Researcher: The target is the bacterial killer suppression protein HigA: MAVELTFKTKKLEKCASNFRRCQREMGLVRAQRFHRRLSDLFHASSLDDLQHLPGHFHELVGTRKGQWSCDLDQPYRLIFEPIDSAGRPIIVVVEIVDYH

The starting minibinder is: MELSEIIREIERRFEYYYSLGPKPIIKAIRSSRRKKESGEELLEEIEEIIREAIENFIQFLKYYLLEKSEESEKKRRRKRRR

How does it sit?

Modeller: Structures and binding changes here are all computed predictions, not laboratory measurements. On the binder's first helix, Tyr16 rests in a largely hydrophobic patch around target Leu38 and Phe42, flanked by Arg12 pairing with target Asp40 and Tyr17 hydrogen-bonding to target His35. On its second helix, Asn56 hydrogen-bonds to the backbone of target Ser17 and Phe19, while Gln59 and Tyr63 lie against that phenylalanine.

Researcher: The first round is p.Arg12Phe/p.Arg13Leu. Besides its salt bridge, Arg12 meets target His43 and bonds to its backbone; Arg13 lies against target Arg36 and Ser39. What happens?

Modeller: The modelled interaction gets much weaker, so the starting design remains the parent, the one we build on. No reliable pose emerges. Losing the salt bridge may contribute, but the two mutations' effects can't be separated.

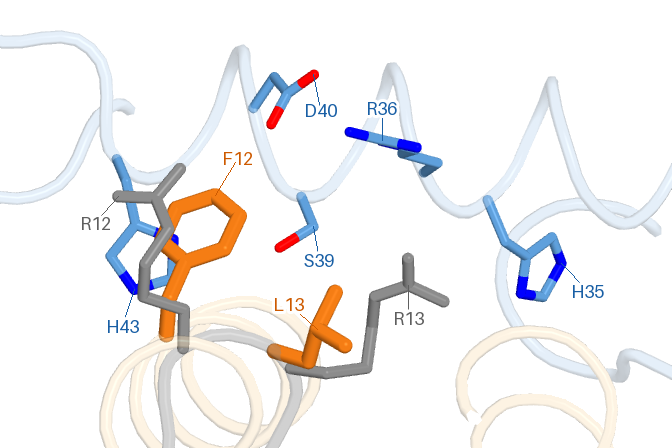
p.Arg12Phe/p.Arg13Leu overlaid on the parent's pose near target Arg36, Asp40 and His43, with old side chains gray, new ones orange and target residues blue. Each close-up shows one of several predicted models, with close polar atoms joined by dashes; a bond that most other predictions lack is treated as absent in the text.

Researcher: And p.Tyr16Glu? The tyrosine touches target Leu5, Leu38, Ser39 and Phe42.

Modeller: The calculation strongly disfavors it, and it is dropped. The binder can't be placed with confidence, probably because a charge suits that greasy patch poorly.

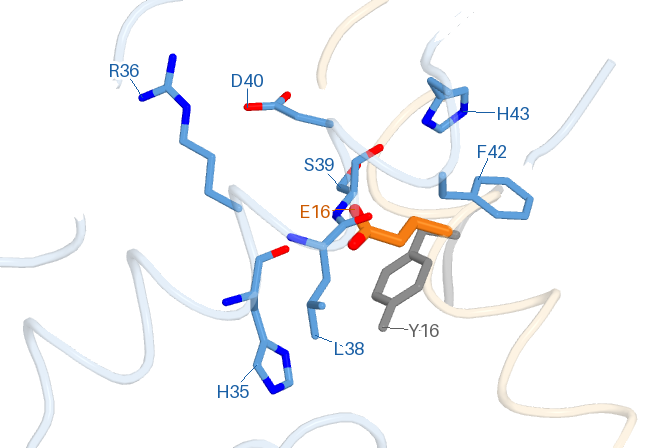
p.Tyr16Glu overlaid on the parent's pose near target Leu38, Ser39 and Phe42.

Researcher: On the second helix, Glu52 only grazes target Ser17 and Asn18. What about p.Glu52Asn?

Modeller: The modelled interaction gets stronger, making this the parent. Asn52 hydrogen-bonds to the backbone of target Ser17, and both bonds to and rests against target Asn18. A shorter side chain may fit better beside this loop.

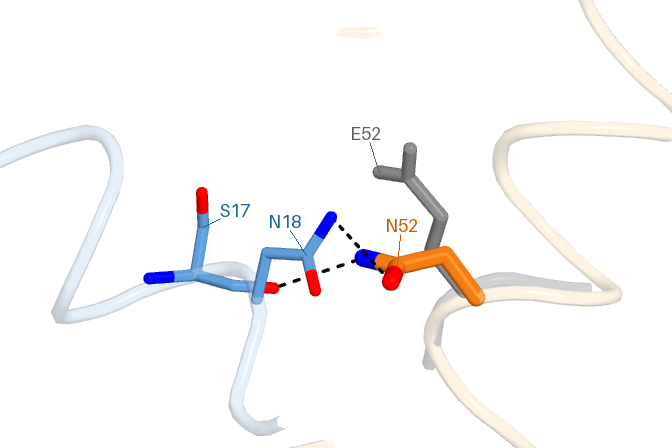
p.Glu52Asn beside target Ser17 and Asn18.

Researcher: What does p.Arg13Tyr do, where arginine lies along target Arg36 and Ser39?

Modeller: It makes the modelled interaction much weaker, so arginine stays. Tyrosine touches the same residues, but Arg12 and Asn52 lose their bonds to the target backbone, and Glu55 leaves target Arg20. Despite new contacts from binder Asn56 and Phe60, the ring seems to shift the interface unfavorably.

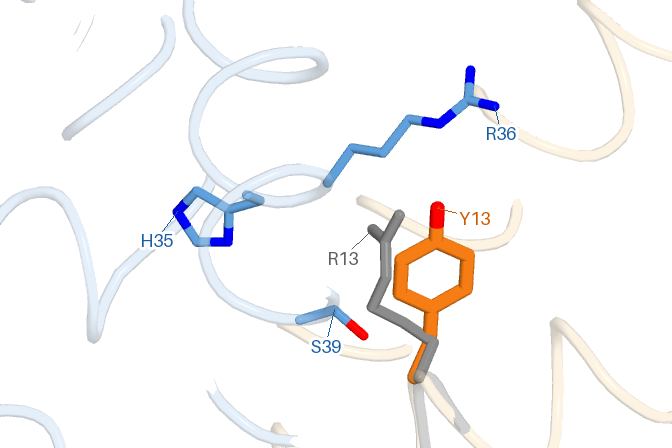
p.Arg13Tyr with target His35, Arg36 and Ser39.

Researcher: How about p.Glu15Asp, on the first helix? Glu15 leans on target His43.

Modeller: It is disfavored by the calculation and set aside. Aspartate scarcely reaches target Phe42 and His43. That reduced contact may outweigh a new salt bridge from binder Lys23 to target Glu4.

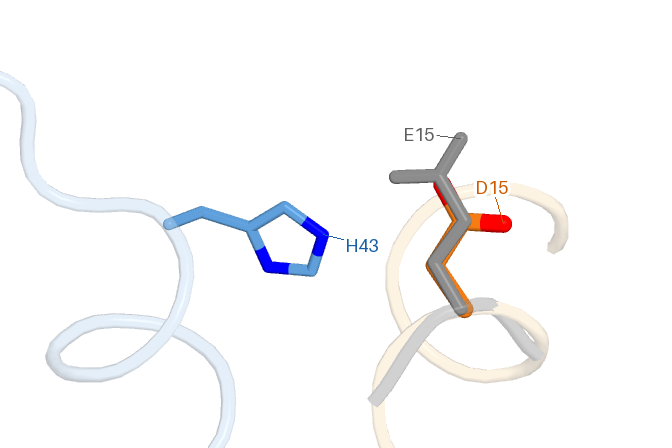
p.Glu15Asp beside target His43.

Researcher: And p.Glu15Asp/p.Pro24Leu? Pro24, also in the first helix, has no lasting target contact.

Modeller: The calculation favors the pair, which becomes the parent. Asp15 still makes little contact, Leu24 brushes target Ser17, and Lys27 gains a salt bridge to target Glu13, though Asn52 loses its backbone bond. Since Asp15 alone is disfavored, the credit points to Leu24; removing proline may let the helix settle.

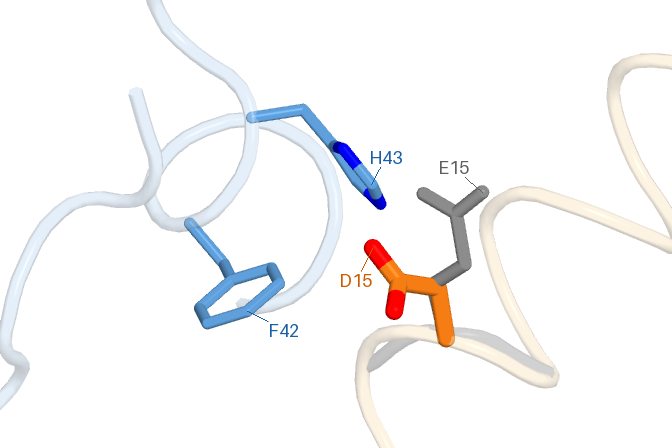
p.Glu15Asp with target Phe42 and His43.

Researcher: In this parent, Tyr63 rests on target Gln32. What follows from p.Tyr63Ile?

Modeller: A weaker modelled interaction, so tyrosine is kept. Isoleucine touches both target Phe19 and Gln32, and the contacts don't explain the loss.

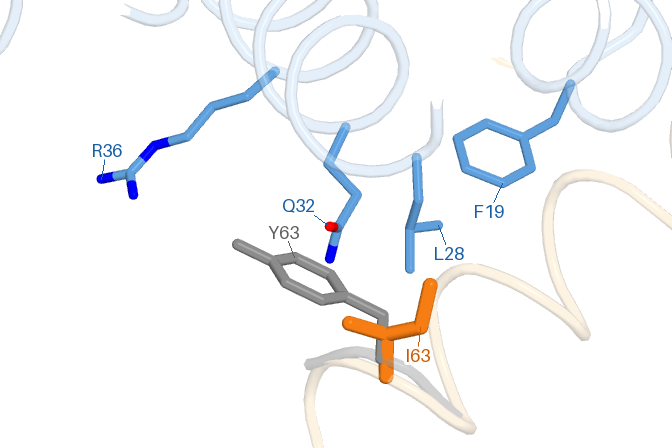
p.Tyr63Ile among target Phe19, Leu28 and Gln32.

Researcher: What about p.Tyr17Gln? Tyr17 lies against target His35 and hydrogen-bonds to it.

Modeller: The calculation disfavors it heavily, and the parent stands. Glutamine hardly meets the histidine, although binder Asn56 gains contact with target Phe19. Tyrosine's reach and flat face probably both matter.

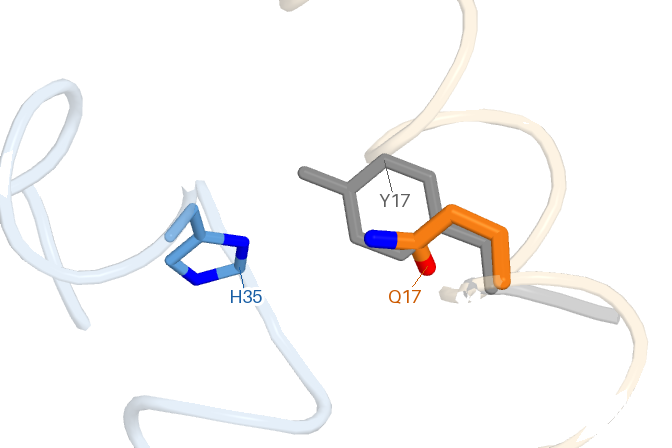
p.Tyr17Gln beside target His35.

Researcher: And p.Tyr16Phe, in the patch formed by target Leu5, Leu38, Ser39 and Phe42?

Modeller: Here the modelled interaction gets stronger, and the mutation is carried forward. Phenylalanine keeps those contacts, while Leu24 now meets target Glu13 and Asn56 meets target Asn18. This mostly nonpolar site plausibly prefers a ring with no hydroxyl to bury.

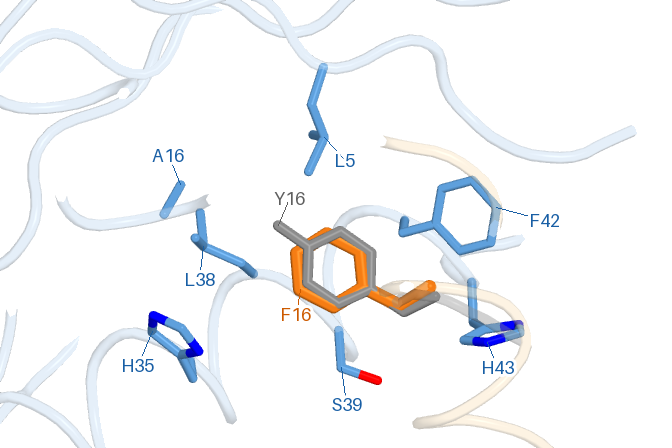
p.Tyr16Phe among target Leu5, Leu38, Ser39 and Phe42.

Researcher: The next round is p.Glu55Tyr/p.Tyr63Leu, on the second helix. Glu55 forms a salt bridge with target Arg20, and Tyr63 now touches target Leu28. How does it fare?

Modeller: The pair is disfavored by the calculation and discarded. Tyr55 lies against target Arg20 without pairing charges, Leu63 meets target Gln32, and the contacts just gained by binder Leu24 and Asn56 disappear. Neither mutation can be blamed alone.

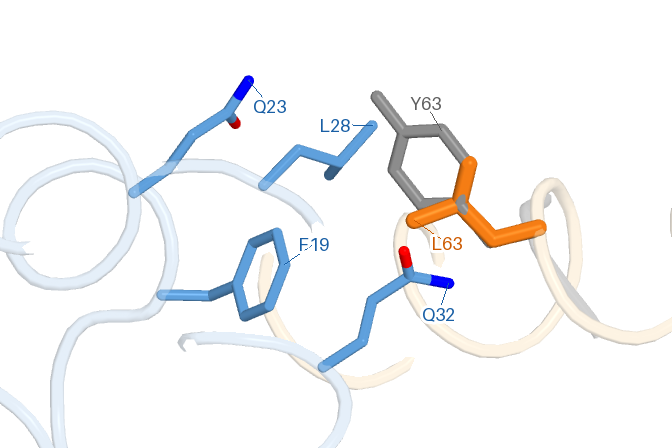
p.Tyr63Leu near target Phe19, Leu28 and Gln32.

Researcher: What of p.Gln59Glu? Gln59 sits against target Phe19 and Arg20.

Modeller: The modelled interaction is about the same, so the parent stays. Glu59 keeps only target Phe19, and Glu55 loses its salt bridge to target Arg20. An extra acid apparently adds nothing here.

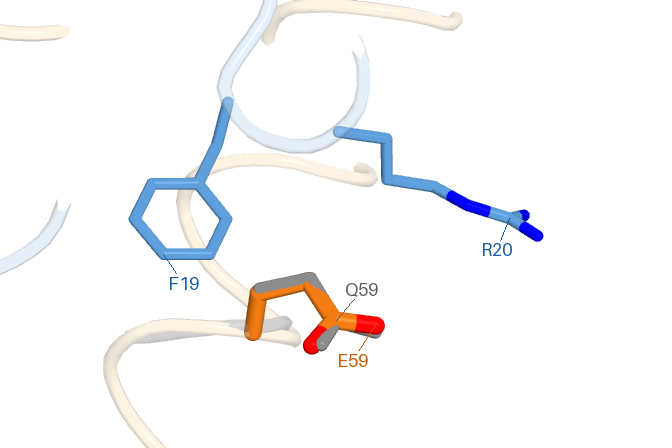
p.Gln59Glu with target Phe19 and Arg20.

Researcher: And p.Lys23Met/p.Glu55Asp? Lys23 sits near the like charge of target Arg88, while Glu55 pairs with target Arg20.

Modeller: The calculation is essentially indifferent, and neither is kept. Met23 skims target Leu5 and Phe7, Asp55 preserves the salt bridge, and Asn56 loses touch with target Asn18. Relieving the repulsion brings no evident net gain.

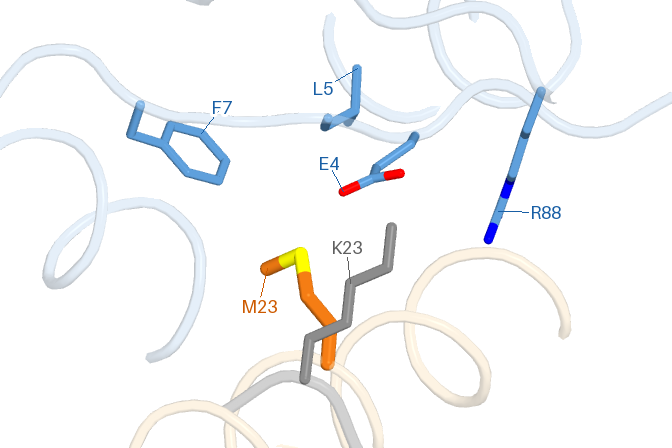
p.Lys23Met near target Glu4, Leu5, Phe7 and Arg88.

Researcher: Ser69, further along the second helix, makes no consistent target contact. What does p.Ser69Tyr do?

Modeller: It leaves the modelled interaction about level and isn't adopted. Tyrosine makes no stable contact either, presumably being too far away.

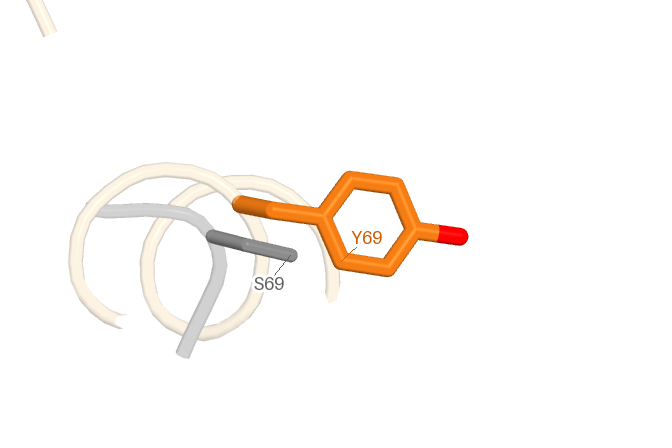
p.Ser69Tyr, with no target residue near enough to draw.

Researcher: How about p.Tyr63Gln, replacing the ring that touches target Leu28?

Modeller: It is neither favored nor disfavored by the calculation, so Tyr63 remains. Glutamine rests against target Gln32 and hydrogen-bonds to it. That bond, unavailable to isoleucine or leucine, may compensate for the missing ring.

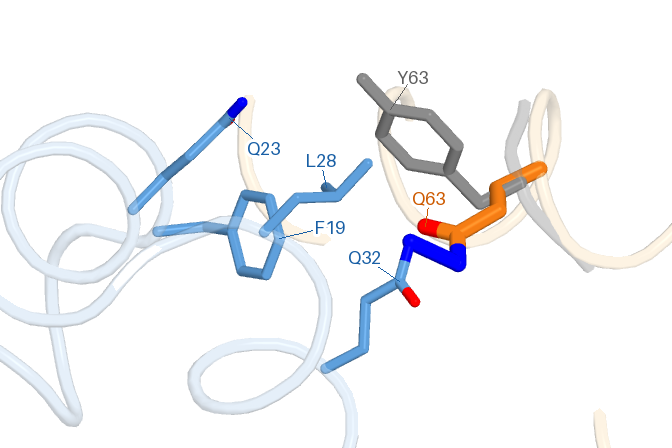
p.Tyr63Gln near target Phe19, Leu28 and Gln32.

Researcher: And p.Asn52Asp/p.Gln59Glu? Asn52 now lies against target Asn18, and Gln59 against target Phe19 and Arg20.

Modeller: Little changes in the modelled interaction, and the parent holds. Asp52 touches and hydrogen-bonds to target Asn18, while Glu59 retains target Phe19. Both sites seem to tolerate an acid.

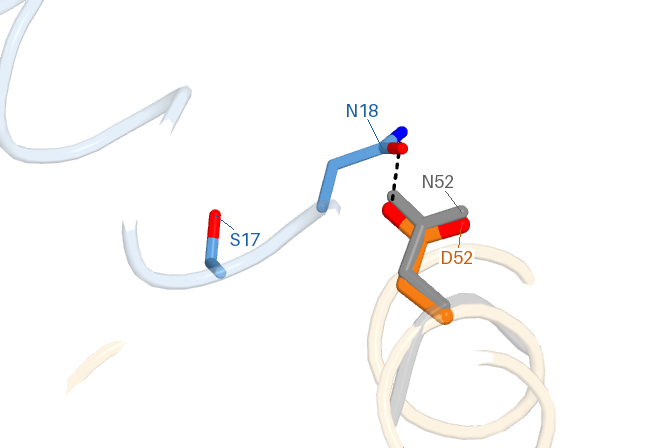
p.Asn52Asp beside target Ser17 and Asn18.

Researcher: What about p.Asn52Leu, at that same contact with target Asn18?

Modeller: The modelled interaction holds roughly steady, so asparagine stays. Leucine keeps the contact, although Leu24 parts from target Glu13 and Asn56 from target Asn18. Side-chain length may matter more here than hydrogen bonding.

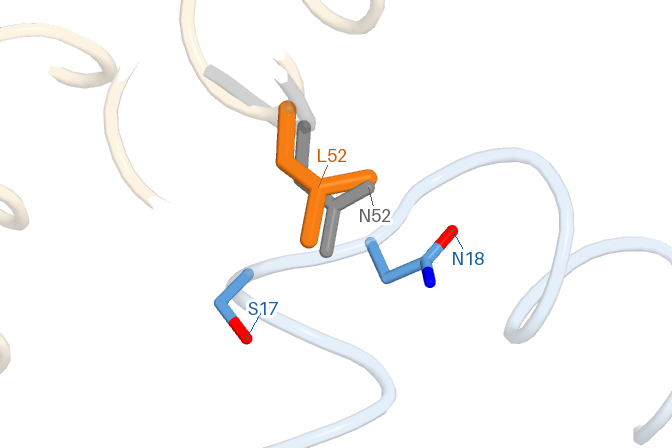
p.Asn52Leu beside target Ser17 and Asn18.

Researcher: Pro22, in the first helix, makes no consistent target contact. What does p.Pro22Ile do?

Modeller: It strengthens the modelled interaction and gives a new parent. Ile22 doesn't engage the target either, but Leu20 gains contact with target Ala16 and Lys23 pairs with target Glu4, while Asn56 loses target Asn18. Proline lacks the backbone hydrogen a helix uses, so replacing it may position its neighbors better.

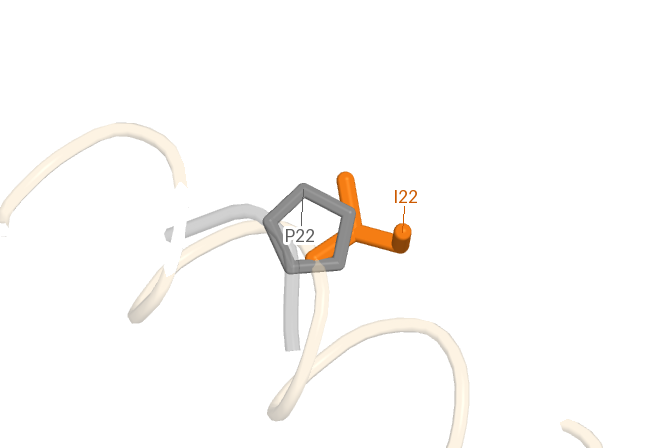
p.Pro22Ile, with no target residue near enough to draw.

Researcher: And p.Phe16Gln? The ring contacts target Leu5, Leu38, Ser39 and Phe42.

Modeller: The modelled interaction gets weaker, so phenylalanine is retained. Glutamine keeps target Ser39 and Phe42 but loses both leucines, and Arg12's salt bridge to target Asp40 breaks. A flexible polar side chain probably fills the patch poorly.

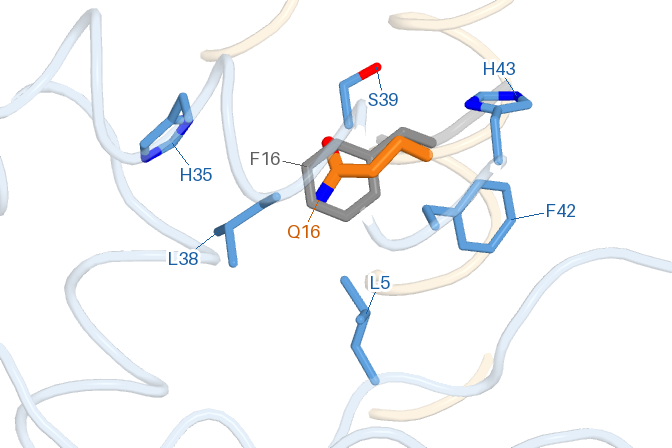
p.Phe16Gln among target Leu5, Leu38, Ser39 and Phe42.

Researcher: Which design comes out best overall?

Modeller: The one carrying p.Glu15Asp/p.Tyr16Phe/p.Pro22Ile/p.Pro24Leu/p.Glu52Asn. Its modelled interaction is much stronger than the starting design's, and its interface is confidently predicted.

Its sequence is: MELSEIIREIERRFDFYYSLGIKLIIKAIRSSRRKKESGEELLEEIEEIIRNAIENFIQFLKYYLLEKSEESEKKRRRKRRR

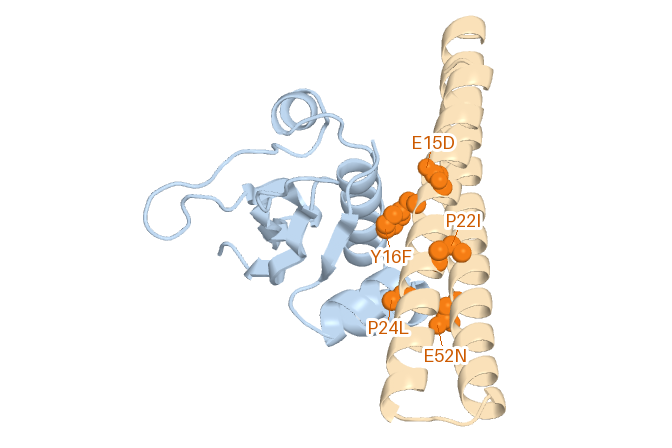
The final complex, with the target pale blue, the binder pale orange and side chains that differ from the start as orange spheres.

Researcher: So what does this target want from a binder?

Modeller: The predictions favor a nonpolar ring at binder position 16, against target Leu5, Leu38 and Phe42, with Tyr17 on target His35 and Arg12 paired with target Asp40. They also favor replacing the first helix's prolines at 22 and 24, which seems to help Lys23 and Lys27 reach target Glu4 and Glu13.

On the second helix, Asn56 bonds to the target backbone, though it is never varied, and an acid at 55 pairs with target Arg20. Position 52 accepts several side chains shorter than glutamate, and 63 accepts tyrosine or glutamine. The calculation disfavors glutamate or glutamine at 16, glutamine at 17, isoleucine at 63 and tyrosine in place of Arg13.